Researcher: The target is sorting nexin-3 from Nosema.
Target sequence: MNILLETSISKTFCKNNKYTLYEIVCITNLPTKKNCFFKVHKRYSDFYVLHGKIKMHLKNLPPFPKKKYFKMDYSTITERMIMFDGYLRYLCHMVISNNITDECKALITSFLNIDSISLDK
Starting minibinder sequence: NEEEEEIREILRKLMIILAEILEEEEGKEPELKSVPEEIKEELKNPEAKKLLVEILKGKIEEYAEMILKLN
Both the structures and the outcomes discussed here are computed at the binding interface, not measured.

Researcher: The first step is E23R + A48L. What do the old residues touch, and what happens?

Modeller: Binder E23, in helix 1, rests on target K11 and forms salt bridges with target K11 and K39, but it also sits near the target's own E23, a like charge. Binder A48, in helix 3, has no steady contact. The pair outperforms the start in silico and becomes the running best. R23 still lies against K11 and now pairs with target E23, with K39 as the nearby like charge. L48 touches nothing steadily. The new pairing may help, though the two changes aren't separated.

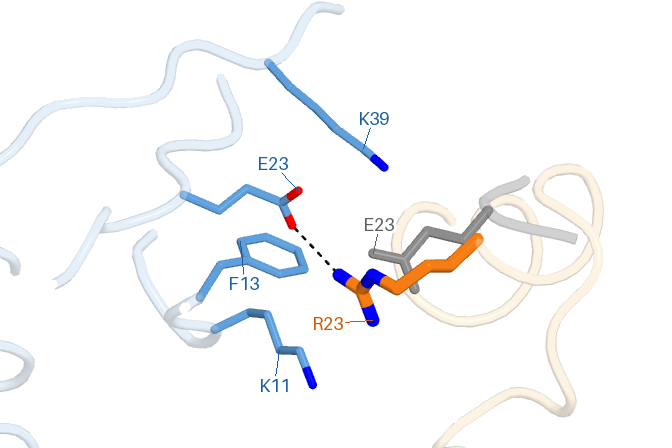
Binder E23R, with the old side chain in gray, the new one in orange and target residues K11, F13, E23 and K39 in blue. Dashes in these pictures mark polar contacts in a single prediction; the text follows the consensus of the predictions, so the two can differ.

Researcher: Next is L11V + M15L + E37K + I67F. L11 and M15 are in helix 1, E37 in a loop, I67 in helix 3.

Modeller: L11 sits against target E6, M15 covers E6, V25, C26, I27 and F37, and I67 meets L4. E37 has no steady contact. The set is predicted to be badly damaging, so the running best stays. The model no longer places the binder confidently, so no new contacts can be read. V11 is smaller than leucine and may fill its site less well, but the blame can't be divided.

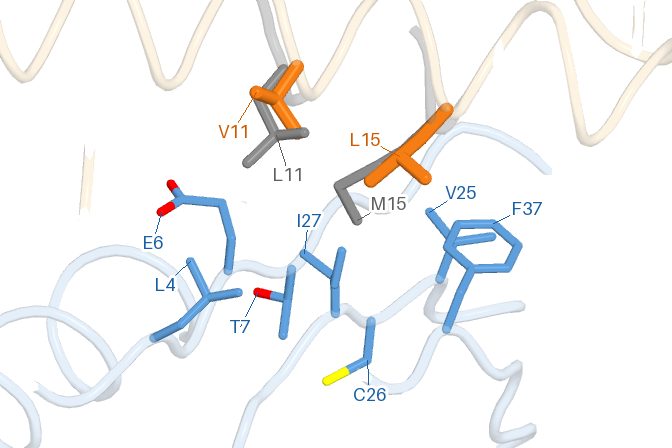
Binder M15L and L11V laid onto the earlier pose, near target L4, E6, T7, V25, C26, I27 and F37.

Researcher: What about M15I + A19I + E31S + I60V?

Modeller: M15 has the same broad contacts as before. A19, also in helix 1, only grazes V25; loop residue E31 forms a salt bridge with K11; I60, in helix 3, brushes I27. This version is far less likely to bind, by the model, and is dropped. Its placement is too uncertain to yield contacts. One plausible factor is that S31 has no charge to pair with K11, but any of the four could matter.

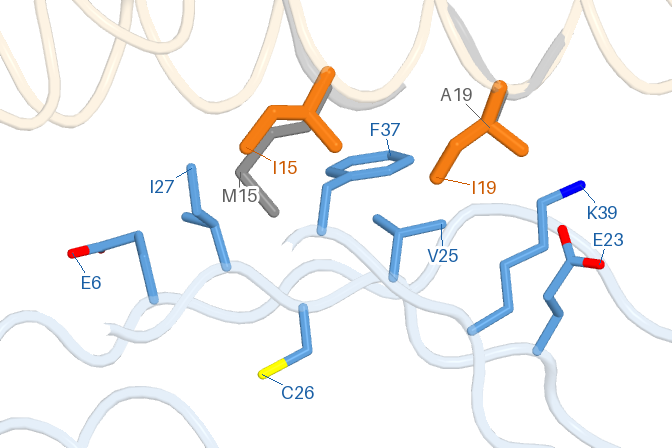
Binder M15I and A19I laid onto the earlier pose, near target E6, E23, V25, C26, I27, F37 and K39.

Researcher: Then R23H + A64V + E65Q + N71R, the last at the tail end of the chain.

Modeller: R23 pairs with target E23 and rests on K11. In helix 3, A64 lies against L4 and E65 hydrogen-bonds with N35. N71 lightly touches N2, I3 and I96. Together the changes are predicted to impair binding severely, and the running best holds. H23 makes only slight contact with K11 and K39, and Q65 has no steady contact. V64 keeps L4, while the R71 side chain hydrogen-bonds to the backbone of I3 and covers I96. Elsewhere, E31 loses its salt bridge and L68 leaves L4. Histidine is mostly uncharged, which may explain the lost pairing at 23; it needn't explain the whole drop.

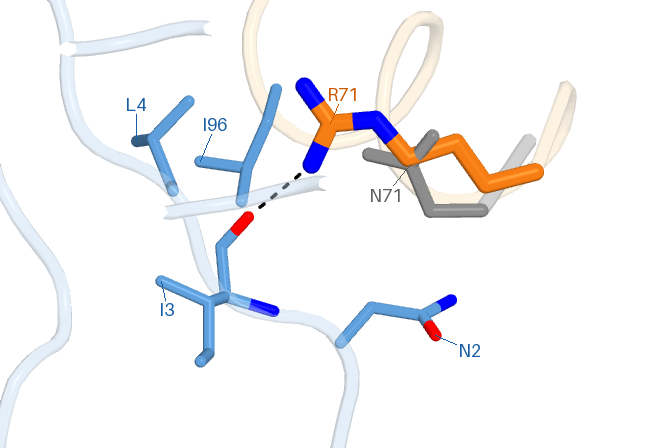
Binder N71R beside target N2, I3, L4 and I96.

Researcher: How does L18A + A19E + E61R + E65N do?

Modeller: L18, in helix 1, covers F37, and A19 grazes V25. E61 and E65, both in helix 3, hydrogen-bond with N35. The combination greatly underperforms the running best in silico and isn't kept. Again the binder can't be placed with confidence. E19 would bring a charge towards greasy V25, a possible cause among several.

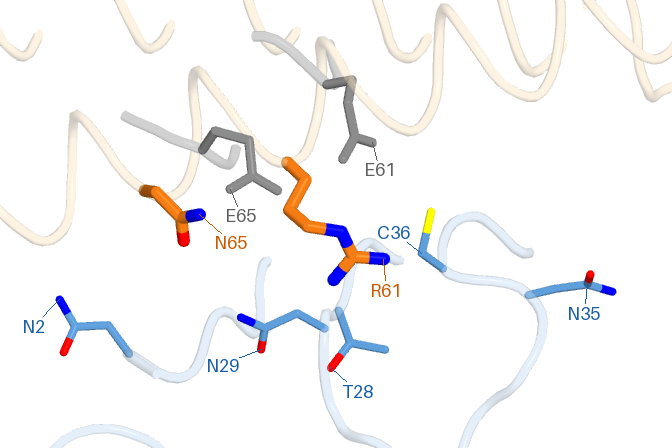
Binder E61R and E65N near target N2, T28, N29, N35 and C36.

Researcher: A smaller step now: E31R + A64S.

Modeller: E31 holds its salt bridge with K11, and A64 sits on L4. The result is predicted to be strongly damaging, so neither change is carried forward. No trustworthy contacts emerge for R31 or S64. R31 would bring positive charge towards positive K11, which may contribute, but A64S is untested alone.

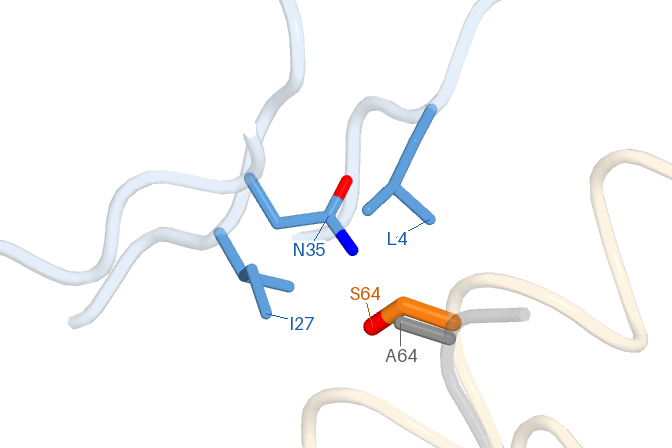
Binder A64S laid onto the earlier pose, near target L4, I27 and N35.

Researcher: And R8K + E9K + S34N + V53I?

Modeller: R8, in helix 1, lies against E6 and pairs with it. E9 in the same helix, S34 in a loop and V53 in helix 3 have no steady contacts. This set is predicted to be advantageous, and all four changes join the running best. K8 keeps both contacts with E6. The N34 side chain hydrogen-bonds with S10, including its backbone. K9 and I53 still touch nothing steadily. M15 gains T7, I16 and A19 settle on V25, and A64 leaves L4. The polar link to S10 is a likely contributor, but not an isolated one.

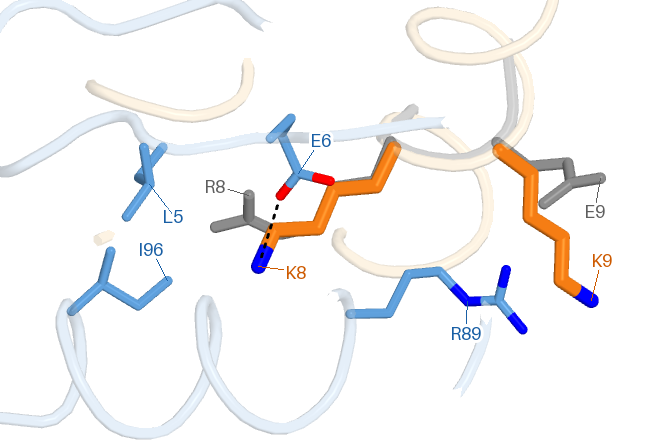
Binder R8K and E9K near target L5, E6, R89 and I96.

Researcher: On that design, try M15I + I16L + R23E + L68E.

Modeller: M15 now spans E6, T7, V25, C26, I27 and F37. I16, its helix 1 neighbour, covers S8, S10 and V25. R23 pairs with target E23, and L68, in helix 3, rests on N2, I3 and L4 while its backbone hydrogen-bonds to N2. The new version is far less likely to bind, by the model, and the running best stands. The pose is too unsure to read. E68 would put a charge beside L4, a reasonable suspect in a crowded set.

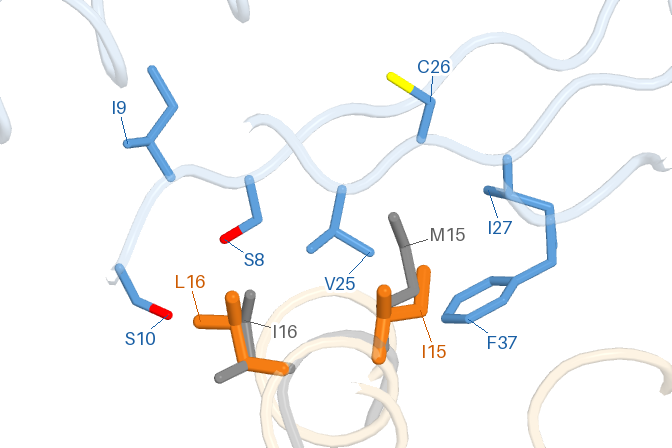
Binder M15I and I16L laid onto the earlier pose, near target S8, I9, S10, V25, C26, I27 and F37.

Researcher: L11H + I60Q next.

Modeller: L11 rests on E6, and I60 has a slight touch on I27. The pair is predicted to impair binding by a wide margin and is set aside. Here the binder settles in a different pose: H11 reaches M1 and hydrogen-bonds with N29, while Q60 makes no steady contact. Both changes swap a greasy side chain for a polar one, which may disfavour the original arrangement.

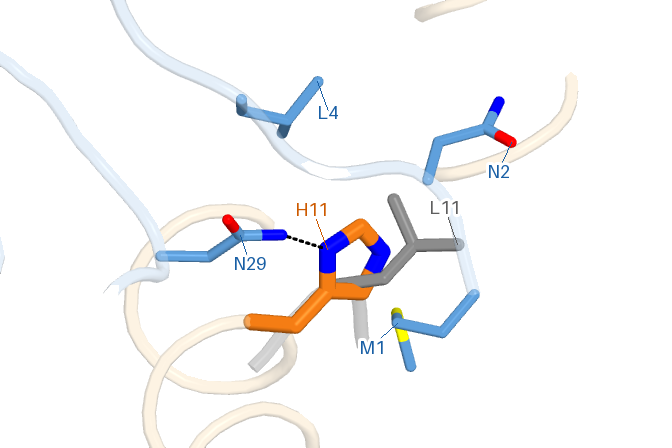
Binder L11H in its new pose with the old binder laid over it, near target M1, N2, L4 and N29.

Researcher: What if position 23 goes back to its starting residue alongside a larger ring: L18Y + R23E?

Modeller: L18 covers F37; R23 rests on K11 and pairs with target E23. The two changes underperform the running best in silico, plainly but not drastically, so it remains. Y18 still covers F37. Binder E23 recovers salt bridges with K11 and K39 but again faces target E23, a like charge that may offset them. M15 loses T7, E31 loses its salt bridge, and N34 loses its bond to the S10 backbone. N71 gains one to the I3 backbone.

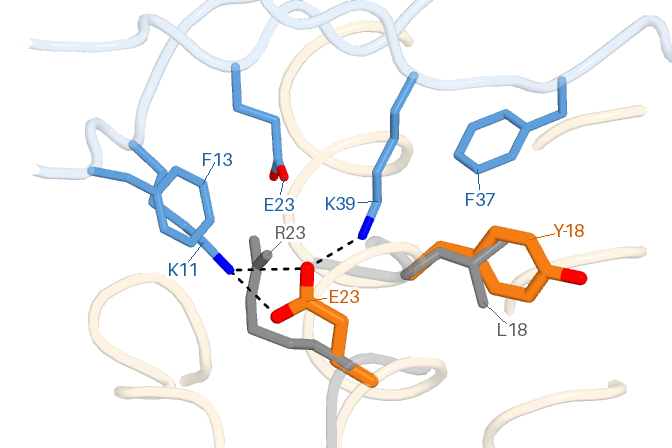
Binder R23E and L18Y near target K11, F13, E23, F37 and K39.

Researcher: Now L11V + M15I + I67F + L68E.

Modeller: These residues cover E6 (L11), the broad strand patch from E6 to F37 (M15), L4 (I67), and N2, I3 and L4 (L68). The outcome is predicted to be severely damaging, and nothing is kept. No confident placement results. As before, a charge at 68 beside L4 is a possible cause, not a proven one.

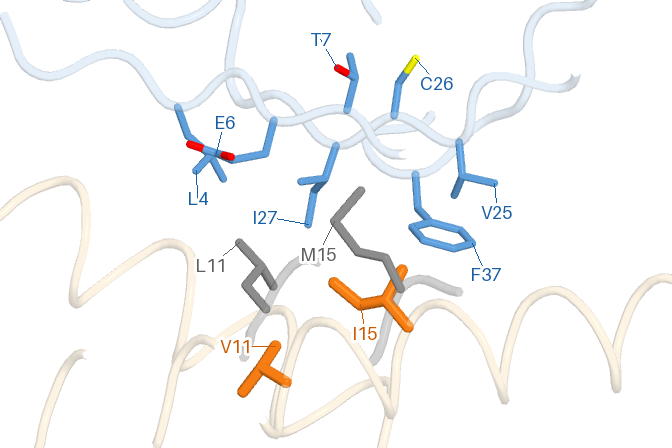
Binder M15I and L11V laid onto the earlier pose, near target L4, E6, T7, V25, C26, I27 and F37.

Researcher: Something gentler: I16V + I39L.

Modeller: I16 touches S8, S10 and V25; I39, in a loop, has no steady contact. The step is predicted to be tolerated, scoring about level, so the running best is unchanged. V16 keeps only S10, L39 still touches nothing steadily, and the N71 backbone gains a hydrogen bond to N2. Valine is smaller but equally greasy, which may be why little changes overall.

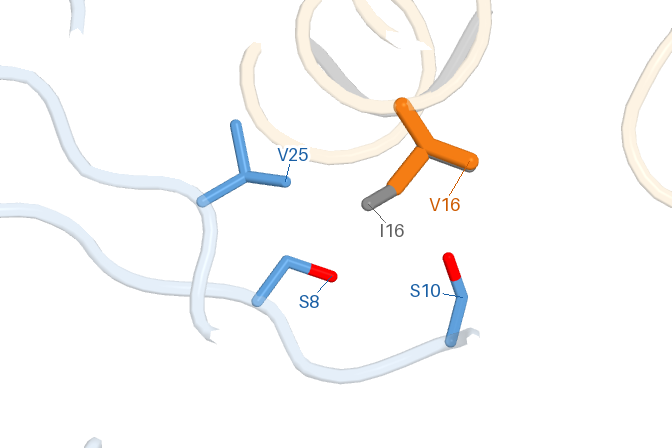
Binder I16V near target S8, S10 and V25.

Researcher: And two larger rings in helix 1, L11F + L22F?

Modeller: L11 sits against E6, and L22 only brushes F37. By the model, this version is much less likely to bind, and it is rejected. The contacts of F11 and F22 can't be trusted. Phenylalanine is bulkier than leucine, so crowding is possible at either site.

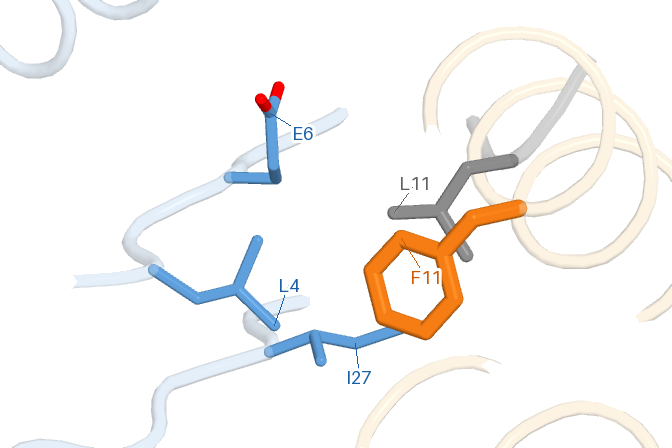
Binder L11F near target L4, E6 and I27.

Researcher: K8E + L22P, then.

Modeller: K8 lies on E6 and forms a salt bridge with it; L22 grazes F37. Predicted binding is greatly impaired, so both positions stay as they were. The pose is lost. E8 would set negative charge against negative E6, and proline tends to break helices. Either could be responsible.

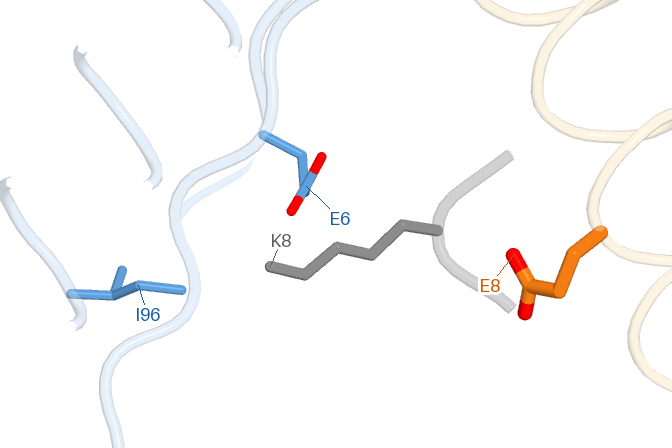
Binder K8E laid onto the earlier pose, near target E6 and I96.

Researcher: Next, R12N + R23H.

Modeller: R12, in helix 1, pairs with E6 and covers S8 and R89, despite a like charge at R89. R23 pairs with target E23. The double change is predicted to be highly damaging and goes no further. There is no reliable placement to inspect. N12 has no charge to pair with E6, which may matter, but R23H came with it.

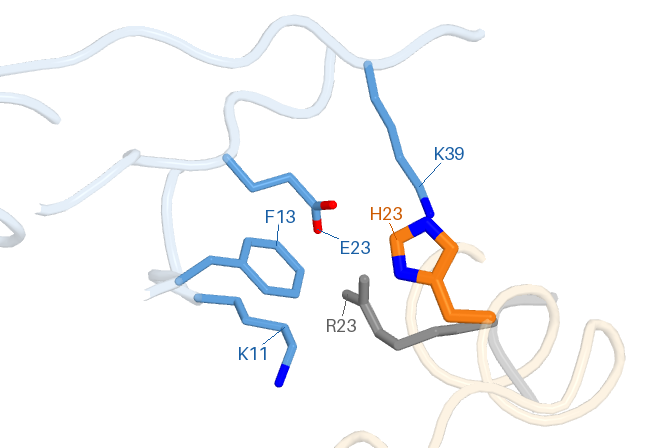
Binder R23H laid onto the earlier pose, near target K11, F13, E23 and K39.

Researcher: And L18Y + L22F + E29G + E31D?

Modeller: L18 covers F37, L22 brushes it, E29 in the loop barely reaches K11, and E31 both rests on K11 and pairs with it. This set falls far below the running best in silico and is discarded. The model finds no dependable pose. D31 keeps the negative charge, so charge alone doesn't explain the fall. Its shorter side chain may matter, as may the other changes.

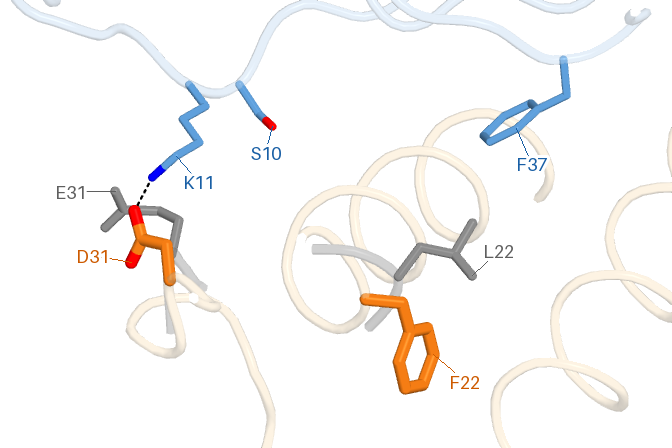
Binder E31D and L22F near target S10, K11 and F37.

Researcher: Which design stands at the end?

Modeller: The one carrying E23R + A48L + R8K + E9K + S34N + V53I, which is predicted to be far better than the start.
Best design sequence: NEEEEEIKKILRKLMIILAEILREEEGKEPELKNVPEEIKEELKNPELKKLLIEILKGKIEEYAEMILKLN

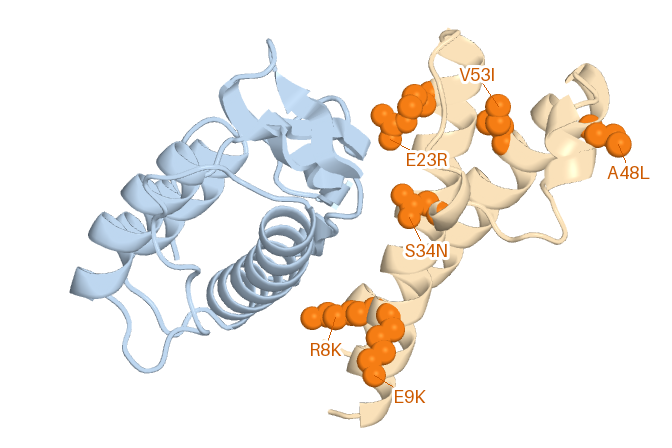
The whole complex, with the target in pale blue, the binder in pale orange and the side chains that differ from the start as orange spheres.

Researcher: So what does this target want from a binder?

Modeller: The predictions favor a greasy helix face on the target's strands: M15 across E6 to F37, L18 on F37, and leucine at 11. Every replacement tried at 11 or 15 came in a set that fell far, so keep both. Position 16 is more forgiving: valine is tolerated there. Around that face, charges should match. Positive K8 and R12 suit E6, R23 suits target E23, and E31 suits K11. At 23, histidine and glutamate appear only in losing sets. N34 offers a polar link to S10. At the far end, I67 and L68 should stay greasy against N2, I3 and L4; phenylalanine at 67 and glutamate at 68 came only with large losses. Avoid negative charge facing E6, positive charge at 31, and proline in helix 1. Most of these changes were tried in groups, so treat each as a well-founded suspicion, not a proven rule.